# Reshaping a minibinder's interface with a DUF393 protein

The target, a DUF393 domain-containing protein from a Pseudobdellovibrionaceae bacterium: MSQLTVYYDELCVLCSAEIHHYQKQKGSDQIKFIDITSDAFDAAKEGIDPYQAHKIMHAKNNEGHILTKIDSFIAIWSVLPKYHWLYNLSQIRFIRFLMDIFYVIFAAARPYFPRKNKVTCQDSPFCEIQTPRKK

The starting binder, 76 residues long: DEELRMLKEIKIILKKFFNTAIEMLKDIIEDIENEGDPDYEELIEALKEALEYTKIAKKITISIVKKLIKIAEKNN

This is the structural model for those sequences.
């Protein structure tokens, strides 16, 4: 039973690598990870503004509240025992202020991160080539 | 002394912060390297530089806190 839903961008090489790190952590089975670049993703159905879904980090807590930006990361840390001390620190106003600055820097750098090629049938035994017909 | 105790706790927290950041960077670098795509080589090198800068920042930061602790111990 998930305590948190996290929305992430699998095509962002650096962003997805960070999420894969969290997926390896003890307690990650309590987090539902949803790839926003999936054809099945429906931002409106998840309660997220479709425009904002690709611009800022989102999470949804077990009460259905949408968390954004640094609050999304703080929620991840609250669920993962290894990172819970960061959640505790975020409750201090000065530390929270520093974390907000960190997110702004990260968000400003994010457009310059390389992106993965979209996964195609060439990389999967189960589907057809996604790219324009070619030949 | 309350001040000395706080400084020692800050040192522990900073060490944990830097060690966690270093572990995360190493894991991210490994994840991207495992994809084996040469298009990511520049990103991988940048991340390796960031890892080295983080290690240096850890050394500098902990050295400063150690000096502050020594000053606080002398004032007792």
């Amino acid at each position: 039973m998930s305590q948190l839903t996290v929305y992430y961008d699998e095509l962002c090489v650096l962003c997805s690598a960070e999420i894969h790190h969290y997926q390896k952590q003890k307690g990650s089975d309590q987090i539902k990870f949803i790839d926003i670049t999936s054809d099945a993703f429906d931002a409106a159905k998840e309660g997220i503004d479709p425009y904002q879904a690709h611009k800022i980090m989102h999470a949804k807590n077990n009460e259905g509240h949408i968390l954004t930006k640094i609050d999304s990361f703080i929620a991840i840390w609250s669920v993962l025992p290894k990172y819970h001390w960061l959640y505790n620190l975020s409750q201090i106003r000065f530390i929270r202020f520093l974390m907000d600055i960190f997110y702004v820097i990260f968000a400003a750098a994010r457009p310059y991160f390389p992106r993965k090629n979209k996964v195609t049938c060439q990389d999967s035994p189960f589907c057809e080539i996604q790219t324009p017909r070619k030949k | 002394d309350e001040e000395l105790r706080m400084l020692k706790e800050i040192k522990i927290i900073l060490k944990k912060f830097f060690n966690t950041a270093i572990e995360m960077l190493k894991d991210i670098i490994e994840d991207i390297e495992n994809e084996g795509d040469p298009d990511y080589e520049e990103l991988i090198e940048a991340l390796k530089e960031a890892l080295e800068y983080t290690k240096i920042a850890k050394k500098i930061t902990i050295s400063i806190v150690k000096k502050l602790i020594k000053i606080a111990e002398k004032n007792n």

The binder's first helix runs from the target's aromatic Tyr83 and Trp85, past His21 and Ala17, to Lys116. Its second helix meets target Val13, Leu14 and Pro114. All structures and binding outcomes here are computed, not measured. Each mutant is built on and compared with the current lead, initially the starting binder.

## D31E+L43Q

Q: Binder Asp31 touches target Ala17 and hydrogen-bonds to His20, while binder Leu43 rests against target Val13 and Pro114. Is predicted binding tighter or looser after D31E+L43Q?

A: Looser. Glu31 keeps the same partners. Gln43 trades target Val13 for Phe113 and a hydrogen bond to the Tyr112 backbone, and binder Ile32 and Leu47 lose target Ala17 and Leu14, respectively. Disturbed nonpolar packing may be the cost, though neither swap is isolated.

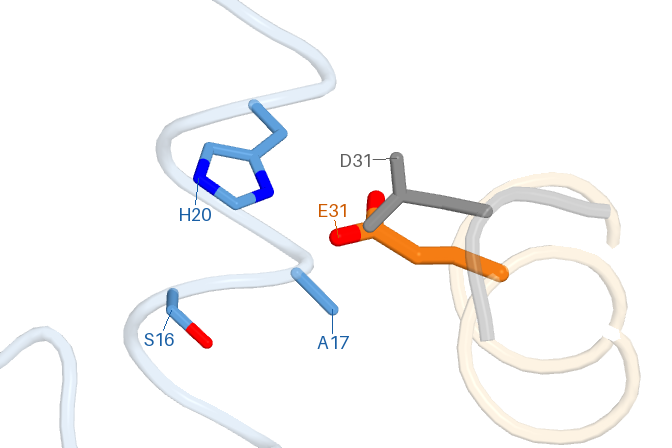
D31E beside target Ser16, Ala17 and His20, with the old side chain gray, the new one orange and target residues blue. The close-ups each come from a single predicted structure, whose polar contacts are dashed; the text goes by what most predictions agree on, which may be fewer bonds.

## T20I+I32L

Q: In the binder's first helix, Thr20 meets target Tyr83 and Trp85, and Ile32 meets target Val13 and Ala17. Is T20I+I32L a predicted improvement or regression in binding?

A: A large regression. The mutant has no reliable placement on the target, so its contacts cannot explain why.

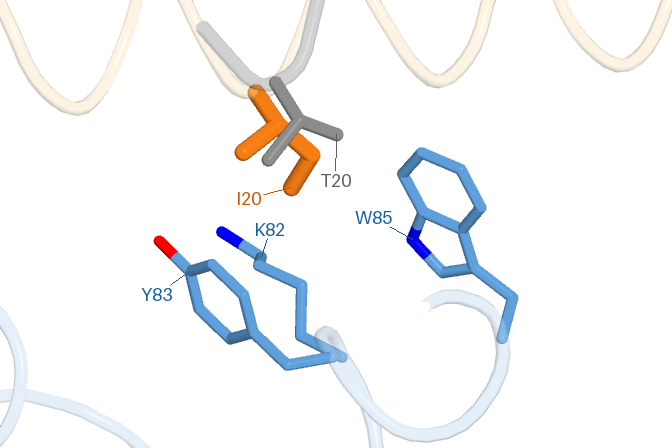
T20I with target Lys82, Tyr83 and Trp85.

## L43D

Q: Binder Leu43, in the second helix, lies against target Val13 and Pro114. With L43D, is modelled binding tightened or loosened?

A: Greatly loosened, by the look of it, and no convincing complex emerges. Burying a charge against nonpolar side chains is probably too costly.

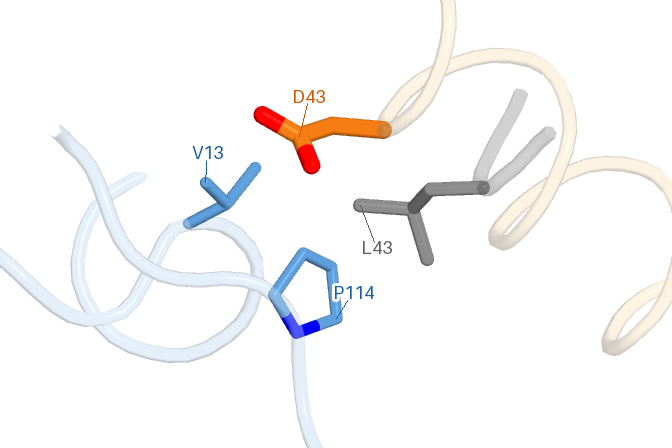
L43D with target Val13 and Pro114.

## D31Y

Q: Binder Asp31 contacts target Ala17 and His20 from the first helix. Should we expect D31Y to leave binding intact, or change it?

A: Change it, for the better, in the prediction. Tyr31 gives up the hydrogen bond to target His20 but lies against Ser16, Ala17 and His20 and hydrogen-bonds to Ser16 and Lys116. The ring probably adds packing while carrying its hydroxyl to more distant partners. This mutant becomes the current lead.

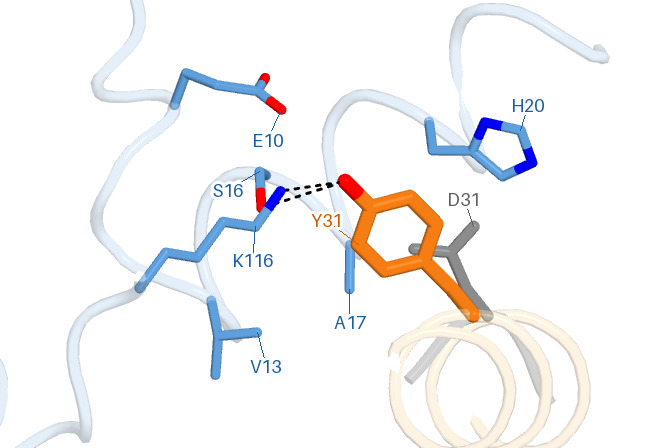
D31Y among target Glu10, Ser16, Ala17, His20 and Lys116.

## I32L

Q: Binder Ile32 sits against target Val13 and Ala17. Is computed binding tighter or looser after I32L alone?

A: Looser. Leu32 keeps target Val13 but loses Ala17. The two side chains are equal in size, so isoleucine's branching near the backbone seems to fit better.

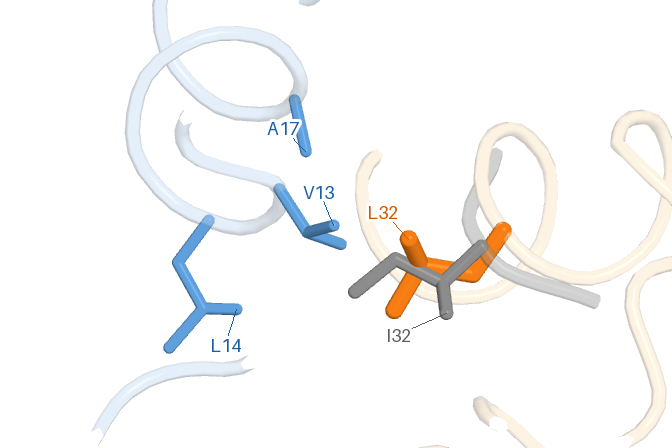
I32L with target Val13, Leu14 and Ala17.

## T20L+I28M

Q: In the current lead's first helix, Thr20 touches target Tyr83, and Ile28 touches target Ala17. Does T20L+I28M improve predicted binding or set it back?

A: It improves it. Leu20 covers target Lys82, Tyr83 and Trp85, and Met28 spans target Leu14, Ala17 and Glu18. Binder Ile13 also gains target Trp85, although Tyr31 loses its hydrogen bond to target Ser16. Longer nonpolar side chains plausibly fill the interface better, but their separate shares are unknown. Both swaps join the current lead.

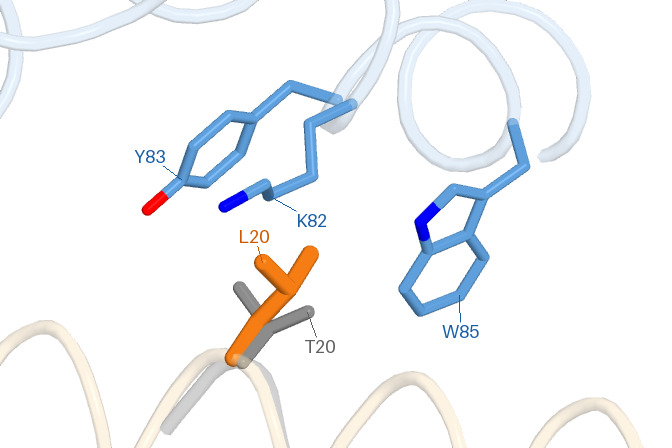
T20L with target Lys82, Tyr83 and Trp85.

## K16L+Y31F

Q: Binder Lys16 leans on target Trp85, while binder Tyr31 touches target Ser16, Ala17 and His20 and hydrogen-bonds to Lys116. Does K16L+Y31F tighten or loosen modelled binding?

A: It appears to loosen it sharply. Leu16 still meets target Trp85, but Phe31 retains only target Ala17 and His20. That points to the missing hydroxyl, though K16L may contribute.

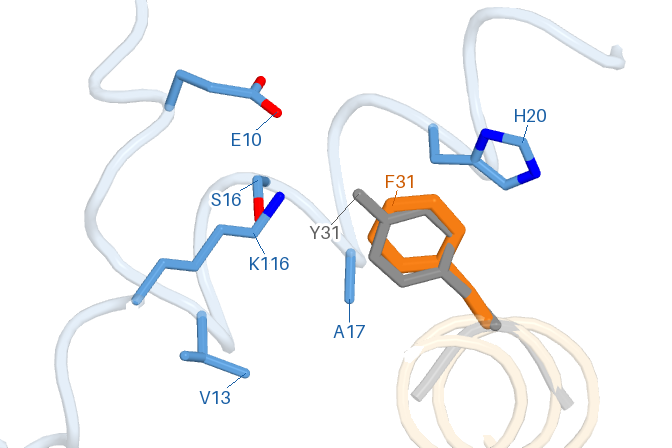
Y31F among target Glu10, Ser16, Ala17, His20 and Lys116.

## I13V+D27L

Q: Binder Ile13 touches target Trp85 and Leu89. Binder Asp27 hydrogen-bonds to target His21 and forms a salt bridge with Lys24. Is I13V+D27L expected to preserve binding or alter it?

A: Alter it, much for the worse, leaving no trustworthy bound structure. Leucine cannot make aspartate's polar bonds and valine shortens the reach at position 13, so either swap could be responsible.

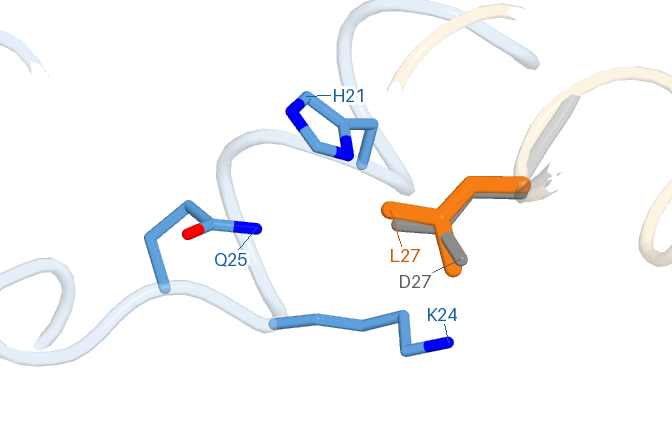
D27L, overlaid on the current lead's pose, with target His21, Lys24 and Gln25.

## A46R

Q: Binder Ala46, in the second helix, has no lasting contact with the target. Tighter or looser predicted binding after A46R?

A: Neither, really. Arg46 finds no stable partner either, which probably explains the tolerance. The swap is not kept.

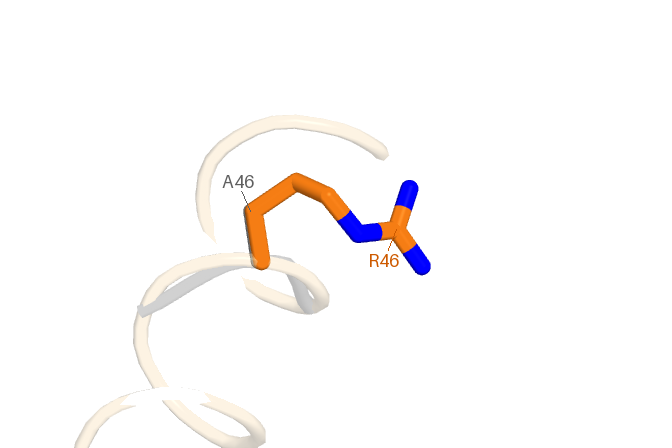
A46R, with no target residue near enough to draw.

## E23L

Q: Binder Glu23, in the first helix, touches target His21 and forms a salt bridge with Lys82. For computed binding, is E23L an improvement or a regression?

A: A regression. Leu23 keeps target His21 but cannot pair with Lys82, suggesting that the charge matters.

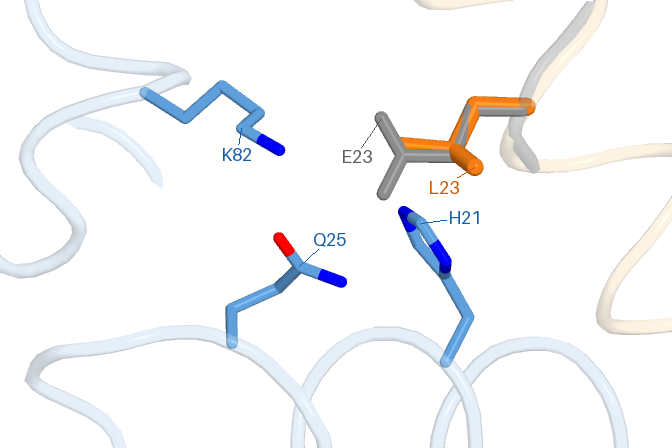
E23L with target His21, Gln25 and Lys82.

## L20M+L43W

Q: Binder Leu20 covers target Lys82, Tyr83 and Trp85, and binder Leu43 now meets target Val13, Leu14 and Pro114. With L20M+L43W, is predicted binding tightened or loosened?

A: Much loosened, it seems. Met20 keeps the same partners, while Trp43 exchanges target Val13 for Phe113. Tryptophan may be too bulky here, although methionine's part cannot be separated.

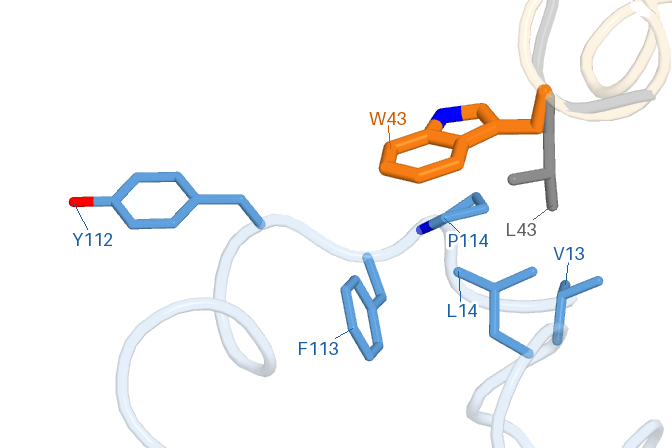
L43W with target Val13, Leu14, Tyr112, Phe113 and Pro114.

## D39E

Q: Binder Asp39, in the second helix, has no consistent target partner. Should we expect D39E to leave binding intact, or change it?

A: Leave it about intact, as modelled. The longer Glu39 only grazes target Asn117, apparently too little to matter. The current lead stays.

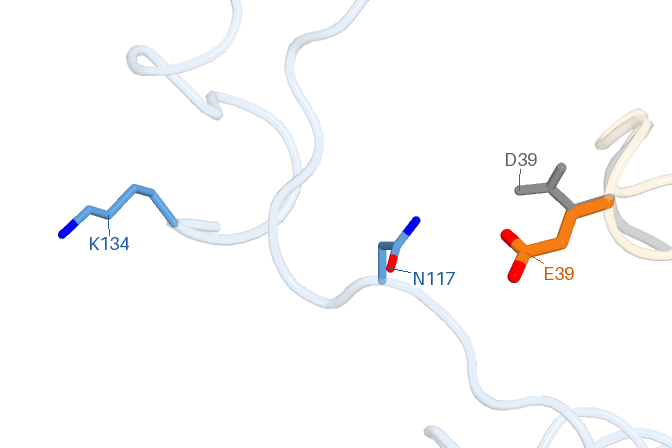
D39E with target Asn117 and Lys134.

## M24P+Y40D

Q: Binder Met24 nestles among target Glu18, His21, Tyr22 and Tyr83, and binder Tyr40 touches target Val13. Is modelled binding tighter or looser after M24P+Y40D?

A: Far looser, with no dependable bound arrangement. Proline may distort the first helix, and aspartate puts a charge beside a nonpolar patch. Either could suffice.

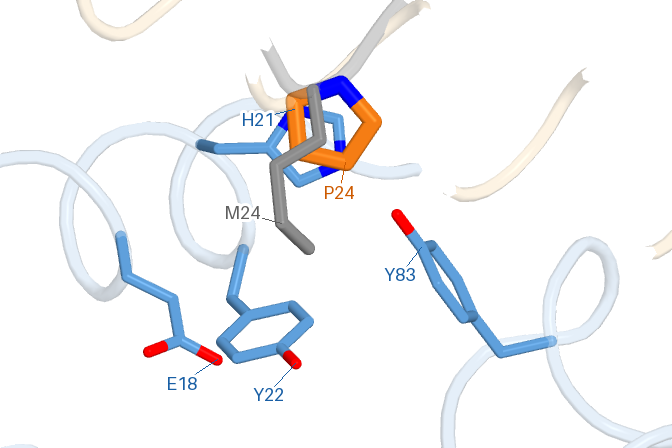
M24P, overlaid on the current lead's pose, with target Glu18, His21, Tyr22 and Tyr83.

## E35K+Y40K

Q: Binder Glu35 forms a salt bridge with target Lys116, and binder Tyr40 rests on target Val13. Is E35K+Y40K a step forward or back in predicted binding?

A: A long step back. Lys40 touches target Val13 and Pro114 and hydrogen-bonds to the Arg115 backbone, but Lys35 has no steady partner, and binder Tyr31 loses its bond to target Lys116. Added positive charge probably suits this basic loop poorly, though neither swap is tested alone.

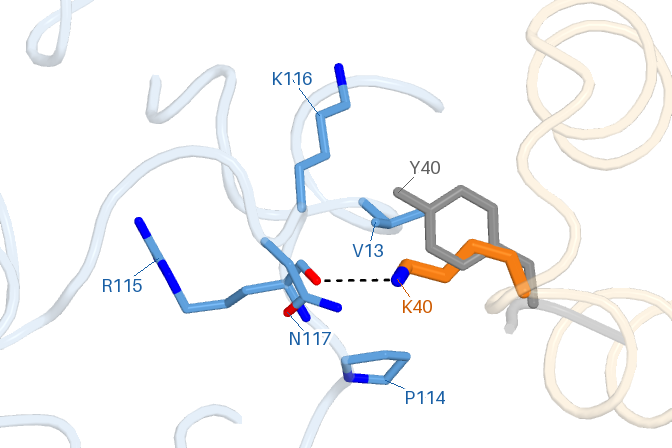
Y40K with target Val13, Pro114, Arg115 and Lys116.

## I32Y

Q: Binder Ile32 fits against target Val13 and Ala17. With I32Y, is computed binding tightened or loosened?

A: Greatly loosened, by the look of it. Tyr32 keeps both partners, reaches target Lys116 and hydrogen-bonds to Ser16 and the Val13 backbone. Binder Tyr31 gains a bond to target His20 but loses Ser16 and Ala17, and binder Phe17 loses target Trp85. The large ring seems to make its contacts at other residues' expense.

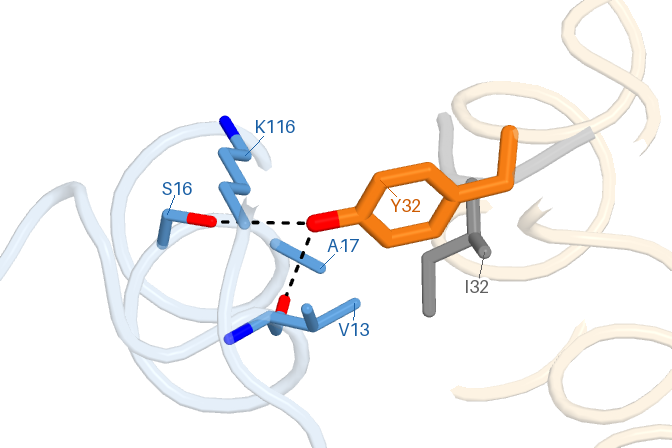
I32Y with target Val13, Ser16, Ala17 and Lys116.

## M24Q

Q: Binder Met24 lies among target Glu18, His21, Tyr22 and Tyr83. Is M24Q expected to leave binding intact, or change it?

A: Change it, for the worse. Gln24 holds only target His21, and the salt bridge from binder Glu35 to target Lys116 disappears. This largely aromatic pocket likely prefers a nonpolar chain to an amide of similar length.

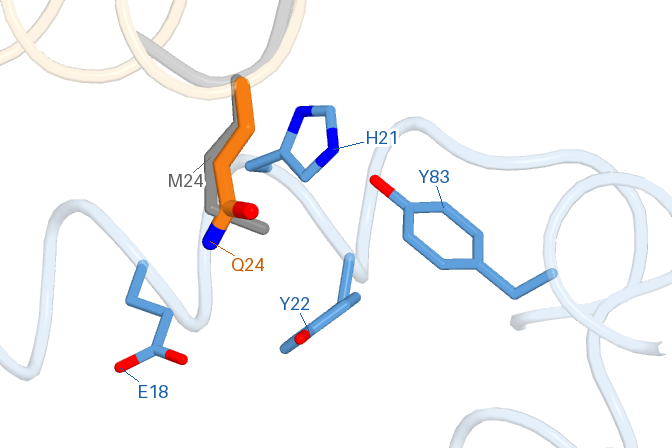
M24Q with target Glu18, His21, Tyr22 and Tyr83.

## Y40F

Q: Binder Tyr40, in the second helix, touches target Val13. Tighter or looser predicted binding after Y40F?

A: Tighter. Phe40 keeps target Val13 and adds Pro114, Arg115 and Lys116. Binder Tyr31 gains hydrogen bonds to target Glu10 and Ser16, while binder Leu43 loses target Val13. Without its hydroxyl, the ring may settle closer to the loop. This swap is kept.

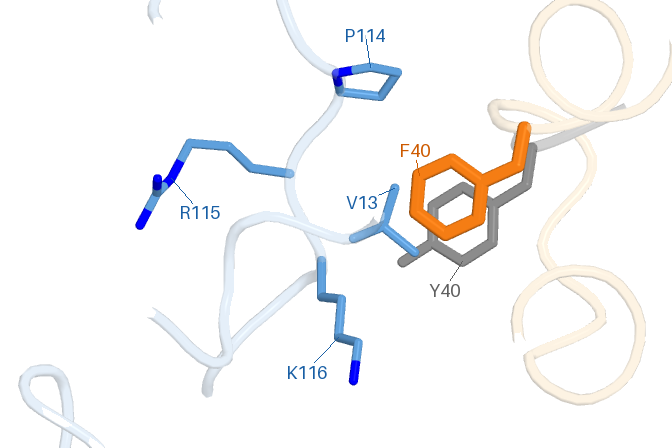
Y40F with target Val13, Pro114, Arg115 and Lys116.

## T20L+I28M+D31Y+Y40F

The best design overall carries these four swaps. Its interface is confidently modelled, and it is predicted to bind far better than the starting binder.

Its sequence: DEELRMLKEIKIILKKFFNLAIEMLKDMIEYIENEGDPDFEELIEALKEALEYTKIAKKITISIVKKLIKIAEKNN

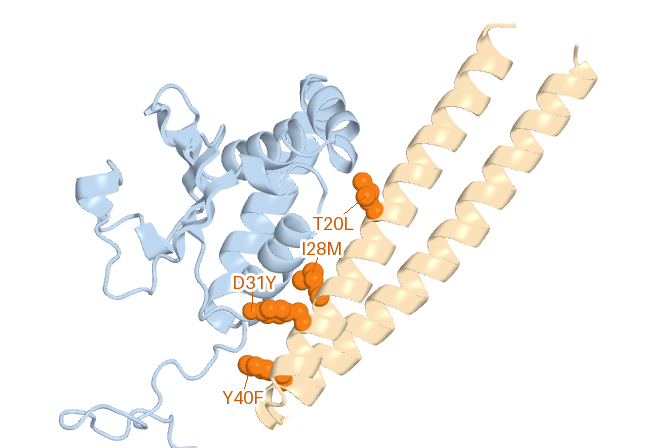
The whole final complex, with the target pale blue, the binder pale orange and the side chains changed from the start as orange spheres.

## What this target wants from a binder

The predictions favor nonpolar side chains of well-matched shape. On the binder's first helix, these are Leu20 against target Tyr83 and Trp85, Met24 by target Tyr22, Met28 over target Leu14, and Ile32 against target Val13 and Ala17, though Leu20 and Met28 are supported only as a pair. On the second helix, they favor Phe40 and Leu43 beside target Pro114.

They also favor matched polar partners: binder Tyr31 bonding to target Glu10, Ser16 and Lys116, and binder Glu23 pairing with target Lys82. Binder Asp27 and Glu35, facing target Lys24 and Lys116, look worth keeping, although that evidence comes from double mutants.

The predictions disfavor charge at binder position 43, an amide at 24, and leucine or tyrosine at 32. Less certainly, they disfavor bulk at 43, proline in the first helix, and lysines near the target's basic loop. Positions 39 and 46 tolerate the swaps tried, without gain.